# Point mutations in a minibinder against a flavobacterial CSD domain-containing protein

The target is a CSD domain-containing protein from Flavobacteriia.

Target sequence: MLQNTIFVKKLLGIELGVPKREKEEIDTIMTGFISFFDTSKGFGFIMDEGGEKIFVHQSNITGEPLERSKVQFEKEKEPKGWVAFRVKII

Starting binder sequence: SAEEEEARSMGPRFARAIMALPGLSDDEFAAEARDIVRMVFNFMGLSDREARLLLKFILEYYEENR

This is the structural model for those sequences.
């Protein structure tokens, strides 16, 4: 059980560590559109509603990834950048 | 070379995608182009040469078509 004292909260705030509270929801489903897709290399970018550029590999896309297609997706920040998962053409 | 031909093919496609965004200055275009190339390099594993060629062709297309 995590300590709730000021000192412990400061340390745990850095690692805060309640690691996945924000991540266990599916309410992070986003919408956007495919701004670029290269069928020969199997990757593209999604522009989300907030203007973020999000990398997507075709293996994470259900349906035909045509440019300008509207999509629903989940995103995750990696050290390399934003990546999309569970991308569906709508 | 095959690397050069691929970069020559992809560069204009990226440039057009960026130019579809409204209101970018020349500096903002270049920053976006570098960011795209960095992401492709990181996620797709481009060689250094492929990345430089891709950026070169993105910027060349922009200069010729802006």
């Amino acid at each position: 059980m995590l300590q709730n004292t000021i000192f412990v909260k400061k340390l745990l705030g850095i690692e805060l560590g309640v690691p996945k509270r924000e991540k266990e929801e599916i309410d992070t489903i986003m919408t956007g559109f495919i701004s670029f897709f290269d069928t020969s290399k199997g990757f593209g970018f999604i522009m989300d509603e907030g203007g973020e550029k999000i990398f997507v590999h075709q293996s994470n896309i259900t349906g035909e990834p045509l440019e300008r297609s509207k999509v629903q997706f989940e995103k995750e920040k990696e050290p390399k950048g934003w990546v999309a998962f569970r991308v569906k053409i709508i | 070379s095959a690397e050069e031909e691929e970069a020559r093919s992809m560069g204009p496609r990226f440039a057009r995608a960026i130019m579809a965004l409204p209101g970018l200055s020349d500096d903002e275009f270049a920053a976006e182009a570098r960011d795209i190339v960095r992401m492709v390099f990181n996620f797709m594993g481009l060689s250094d040469r492929e990345a430089r060629l891709l950026l070169k062709f993105i910027l060349e297309y922009y200069e010729e078509n802006r």

All structures and effects on binding described here are computed predictions, not measurements.

## M39I

The M39I mutation, in binder helix 2, is predicted to bind worse than the starting design. The original methionine lies against target F45, K53 and F55, whereas the isoleucine variant cannot be placed reliably on the target. A flexible, unbranched chain may fit among these residues better than a shorter, β-branched one. The starting design remains the running best.

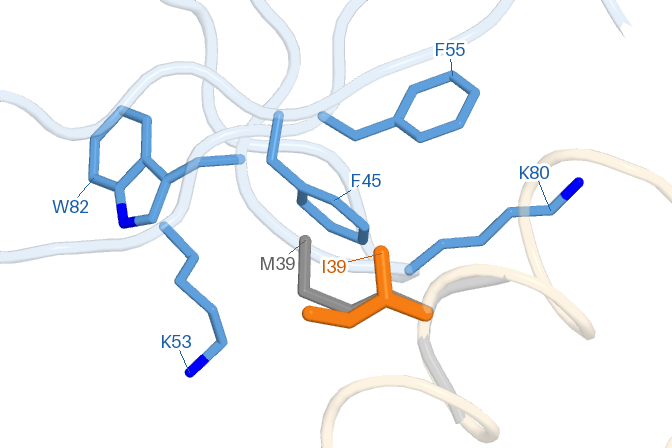
Binder M39I near target F45, K53 and F55, with the old side chain in gray, the new one in orange and target residues in blue. These views use one predicted model apiece and draw its polar contacts as dashes; a bond that most other predictions lack is treated as absent in the text.

## F14W

Predicted affinity falls with F14W, in helix 1, and the mutation is not kept. Binder F14 meets an aromatic cluster formed by target F36, F43 and F45. The larger tryptophan ring may be hard to accommodate there, although the modelled complex is too uncertain to show its contacts.

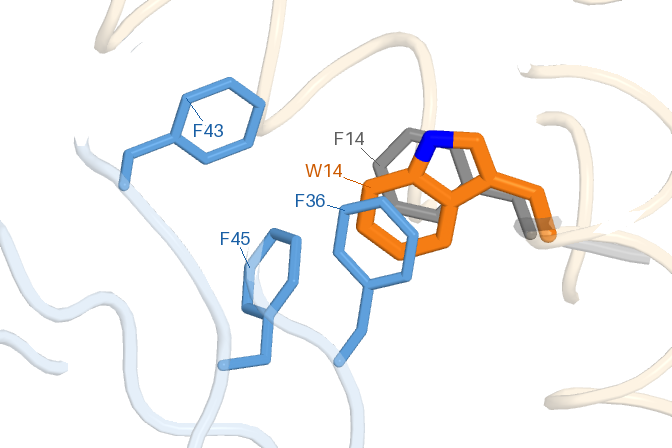
Binder F14W with target F36, F43 and F45.

## N42D

The N42D variant, altered in helix 2, is expected to be a stronger binder. Both asparagine and aspartate rest against K80 in a target loop, but D42 adds a backbone hydrogen bond to it. Elsewhere, binder R38 gains a hydrogen bond to the K80 backbone, and binder R13 gains a salt bridge with target E67. The benefit plausibly comes from better seating against the loop, with no need to invoke the new charge. N42D is carried forward in the running best.

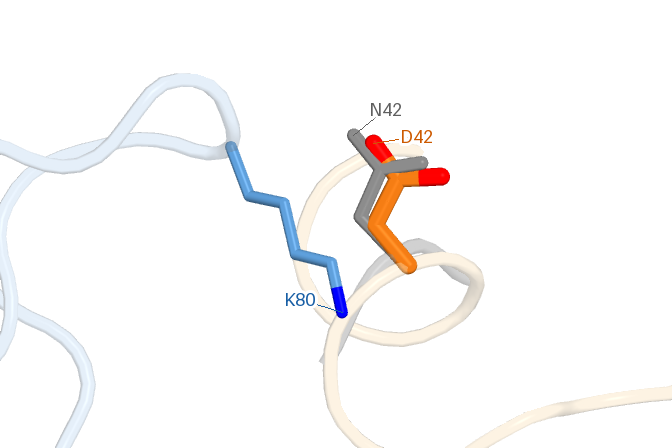
Binder N42D beside target K80.

## F43N

F43N, in binder helix 2, is expected to reduce affinity sharply. The binder's phenylalanine contacts target F55, K80 and V83. Asparagine still touches F55 and K80 and forms a hydrogen bond with the lysine, but it no longer reaches V83, and binder D42 loses its backbone hydrogen bond to K80. The new polar contact appears to be poor compensation for a large nonpolar surface, and phenylalanine is retained.

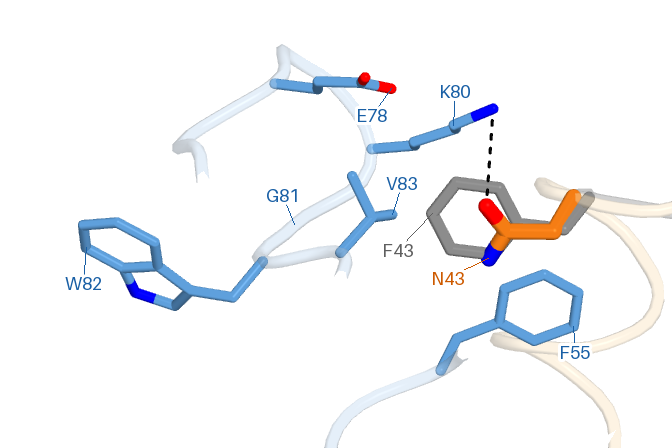
Binder F43N with nearby target residues, including F55, K80 and V83.

## F14Y

The F14Y variant is predicted to bind worse than the running best and is set aside. Tyrosine keeps the contact with target F36 but loses those with target F43 and F45, and binder M10 also loses touch with target F43. The added hydroxyl lengthens the side chain and is costly to bury without a partner, so it may shift helix 1 unfavorably on the aromatic cluster.

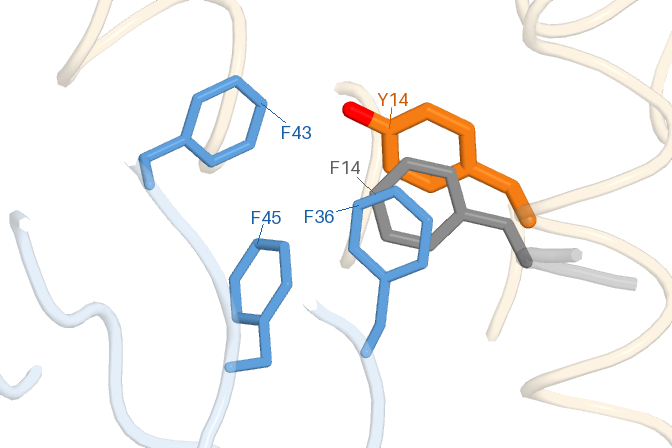
Binder F14Y alongside target F36, F43 and F45.

## M44V

Predicted affinity is essentially unchanged by M44V, in helix 2. Methionine contacts target K41, F43 and F55, while the shorter valine reaches only the phenylalanines. Binder I36 also loses its contact with target F45. Nonpolar contact with the aromatic rings may be enough here, provided the side chain's shape fits. With no gain, the running best keeps M44.

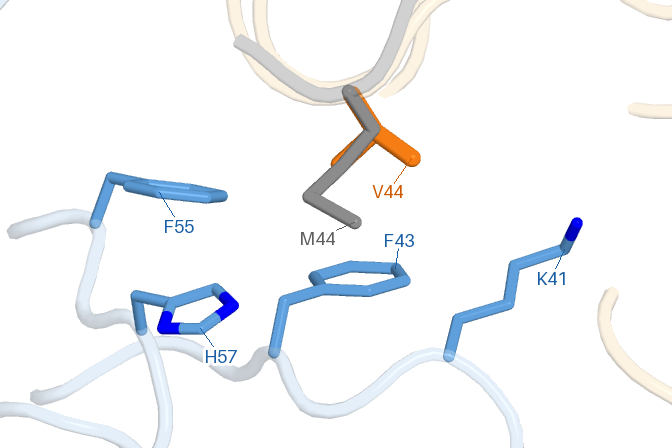
Binder M44V with target K41, F43, F55 and H57.

## F43V

With F43V, the design is expected to be a much weaker binder, and the mutation is dropped. No dependable binding arrangement emerges for this variant. Valine is hydrophobic but probably too small to span target F55, K80 and V83 as the phenylalanine does. Together with F43N, this suggests that binder position 43 needs a large, perhaps aromatic, side chain.

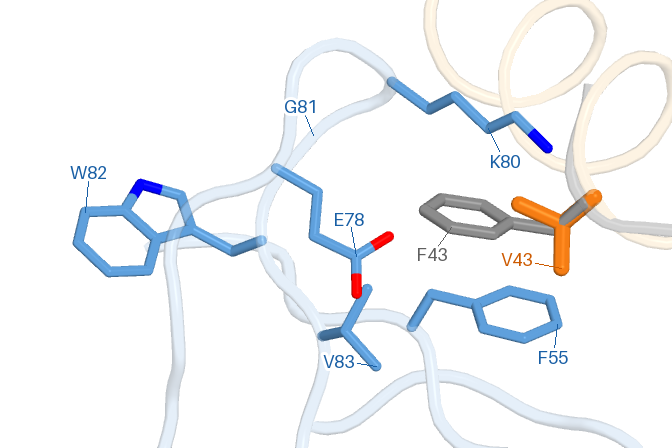
Binder F43V, overlaid on the earlier design's pose, near target F55, K80 and V83.

## E32V

Predicted affinity falls steeply with E32V, in helix 2. Binder E32 forms a salt bridge with target K53, an interaction that valine cannot make. Loss of this charge pair is a likely cause, although the variant's position on the target is too uncertain to confirm it. The glutamate stays.

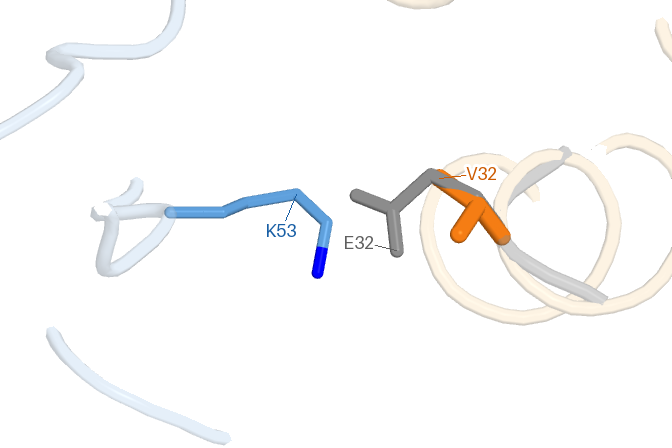
Binder E32V, superimposed on the earlier design's pose, with target K53.

## F14L

F14L is expected to enhance affinity. Of target F36, F43 and F45, which the phenylalanine touches, leucine contacts only F36. The gains lie elsewhere: binder E32 and D35 now press against target K53, and binder E50 forms a salt bridge with target K41, although the bridge from binder R13 to target E67 is lost. A more compact residue of suitable shape may let the helices settle better on the target. The running best now carries F14L and N42D.

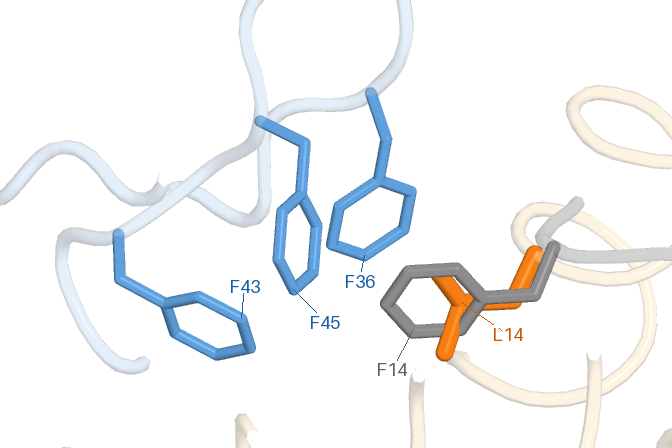
Binder F14L with target F36, F43 and F45.

## L14I

The L14I variant is predicted to bind far worse, so leucine is retained. Both isomers touch target F36, and the contacts do not explain the difference. One possibility is that isoleucine, which branches next to the backbone, fits this helical site less comfortably. Size and hydrophobicity alone seem insufficient at binder position 14.

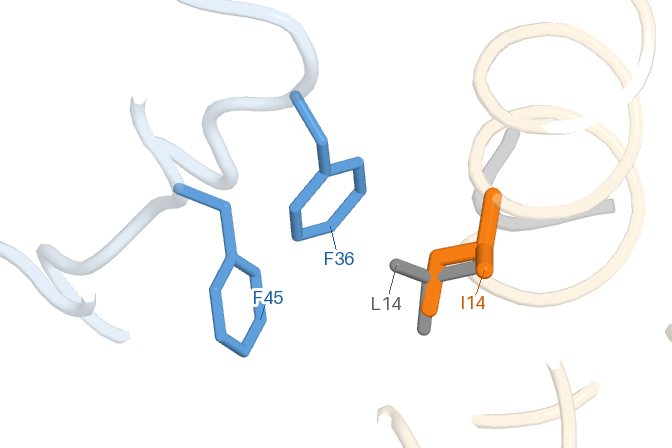
Binder L14I next to target F36 and F45.

## E50Q

E50Q, in helix 3, leaves predicted affinity about where it was. The glutamate's salt bridge with target K41 disappears, and glutamine makes no consistent contact with the target. This bridge therefore seems to contribute little, and it is unlikely to account for the benefit of F14L. The running best is unchanged.

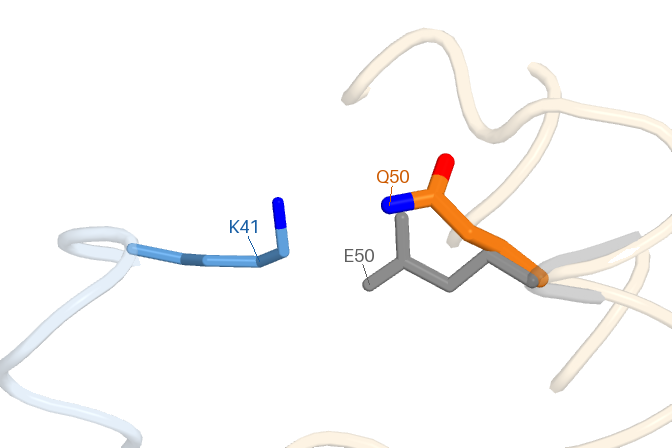
Binder E50Q and target K41.

## M44L

The M44L mutation is expected to reduce affinity greatly and is not adopted. Methionine lies against target K41, F43 and F55, but with leucine the prediction does not settle on a trustworthy complex. Since valine was tolerated in an earlier running best, a shorter side chain is not a sufficient explanation. Leucine's particular branching may fit poorly, or the site may be less forgiving after F14L.

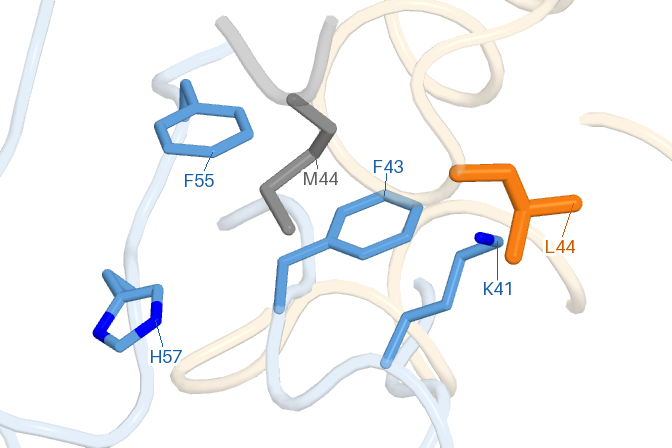
Binder M44L, laid over the earlier design's pose, with target K41, F43, F55 and H57.

## R38I

R38I, in helix 2, is expected to give a far weaker binder. Arginine donates a hydrogen bond to the backbone of target K80, whereas isoleucine has no persistent partner on the target. Binder R13 also loses its hydrogen bond to the backbone of target F37, and binder D35 no longer packs against target K53. These wider losses suggest that R38 helps hold the whole binder in position, and it is retained.

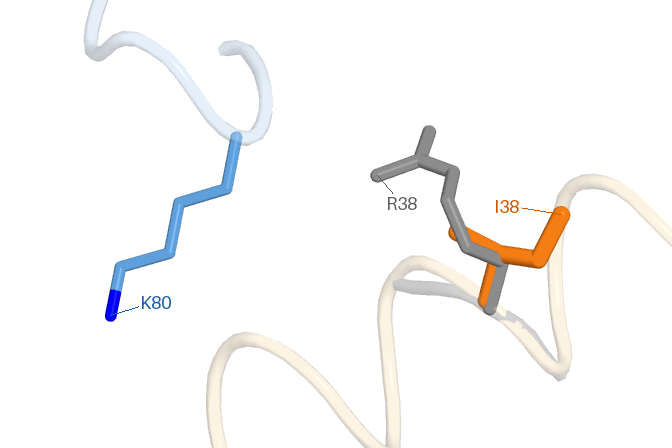
Binder R38I near target K80.

## R38G

Predicted affinity also falls sharply with R38G, which is discarded. Glycine has no side chain to reach the backbone of target K80, and no reliable bound orientation is found. Glycine may also destabilize helix 2, but the feature shared with R38I is removal of the long hydrogen-bond donor.

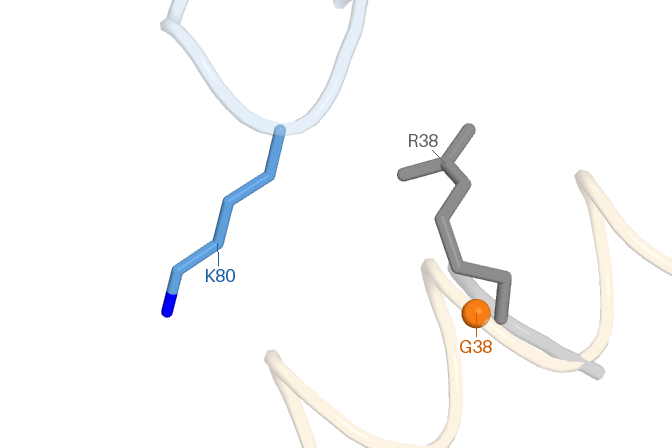
Binder R38G with target K80.

## D42Q

The D42Q variant is predicted to bind about as well as the running best. Like aspartate, glutamine rests against target K80 and makes the backbone hydrogen bond to it. A negative charge thus appears unnecessary here. What seems to matter is the backbone interaction, which the original asparagine lacked. D42 remains in place.

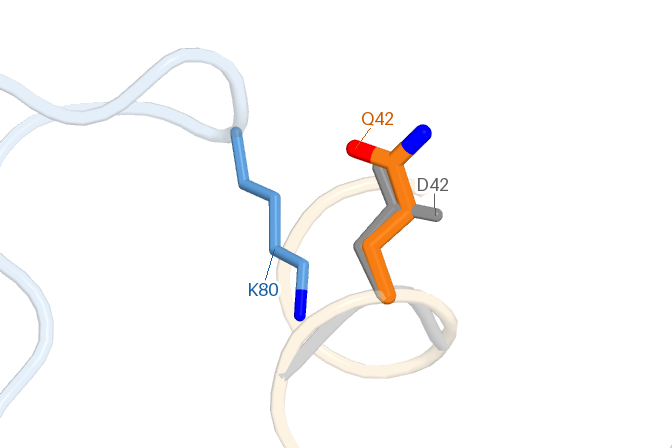
Binder D42Q beside target K80.

## I36Y

Predicted affinity rises with I36Y, in helix 2. Tyrosine contacts target F45 and K53, as isoleucine does, but its broad ring may cover the phenylalanine and the lysine's aliphatic stem more fully. Binder R13 regains its salt bridge with target E67. Binder E6 trades its salt bridge with target K41 for a hydrogen bond to target S40, and comes close to the like-charged target D38. The net gain could reflect local packing, these distant adjustments or both. I36Y joins the running best.

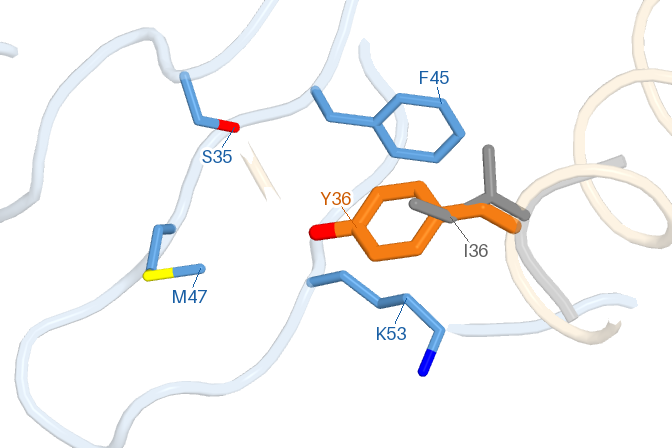
Binder I36Y with target S35, F45, M47 and K53.

## E32Y

The E32Y variant is predicted to bind much worse and is not carried forward. Tyrosine still lies against target K53 but cannot form the glutamate's salt bridge. Helix 1 also loses interactions: binder E6 with target S40, binder M10 with target D38, and binder R13 with target E67. Taken with E32V, this suggests that packing cannot replace the negative charge at binder position 32.

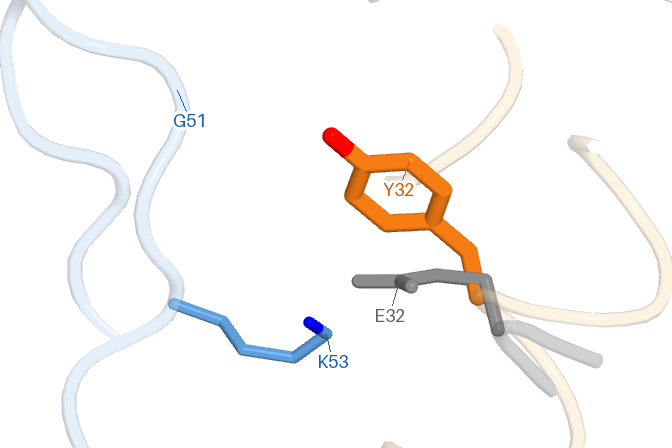
Binder E32Y near target G51 and K53.

## The design with F14L, I36Y and N42D

The best design overall combines F14L, I36Y and N42D, and is predicted to bind far better than the starting design.

Final binder sequence: SAEEEEARSMGPRLARAIMALPGLSDDEFAAEARDYVRMVFDFMGLSDREARLLLKFILEYYEENR

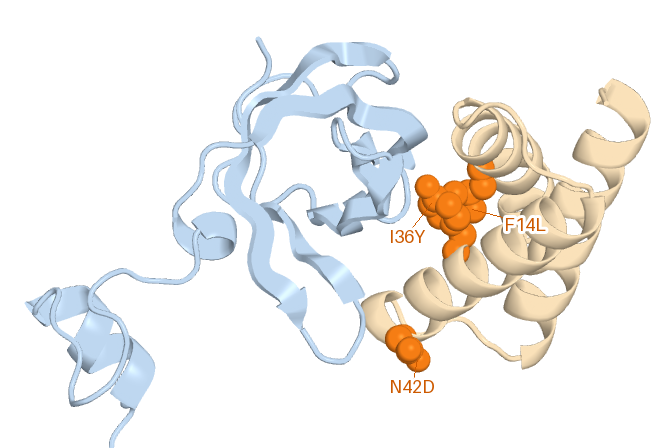
The final complex, with the target in pale blue, the binder in pale orange and the side chains changed by F14L, I36Y and N42D as orange spheres.

The predictions favor a binder that covers the target's strand residues F36, F43, F45 and F55 with a largely nonpolar face. Binder M10 and L14 in helix 1, and Y36, M39, V40, F43 and M44 in helix 2, provide it, with L14 reaching both target F36 and F45 in the final complex. Among the residues tried, the favored ones are leucine at binder position 14, tyrosine at 36, methionine at 39 and phenylalanine at 43. Methionine suits position 44, where valine was tolerated in an earlier design.

Around this core, the predictions favor an acidic residue at binder position 32 to pair with target K53, arginine at 38 to reach the backbone of target K80, and aspartate or glutamine at 42 to preserve the backbone hydrogen bond with that lysine. Binder R13 and D35 make further salt bridges but were not varied, and the charge of binder E50 appears dispensable.

The binder changes that the predictions disfavor are larger aromatics or isoleucine at position 14, isoleucine at 39, small side chains at 43, leucine at 44, and removal of the acid at 32 or the arginine at 38.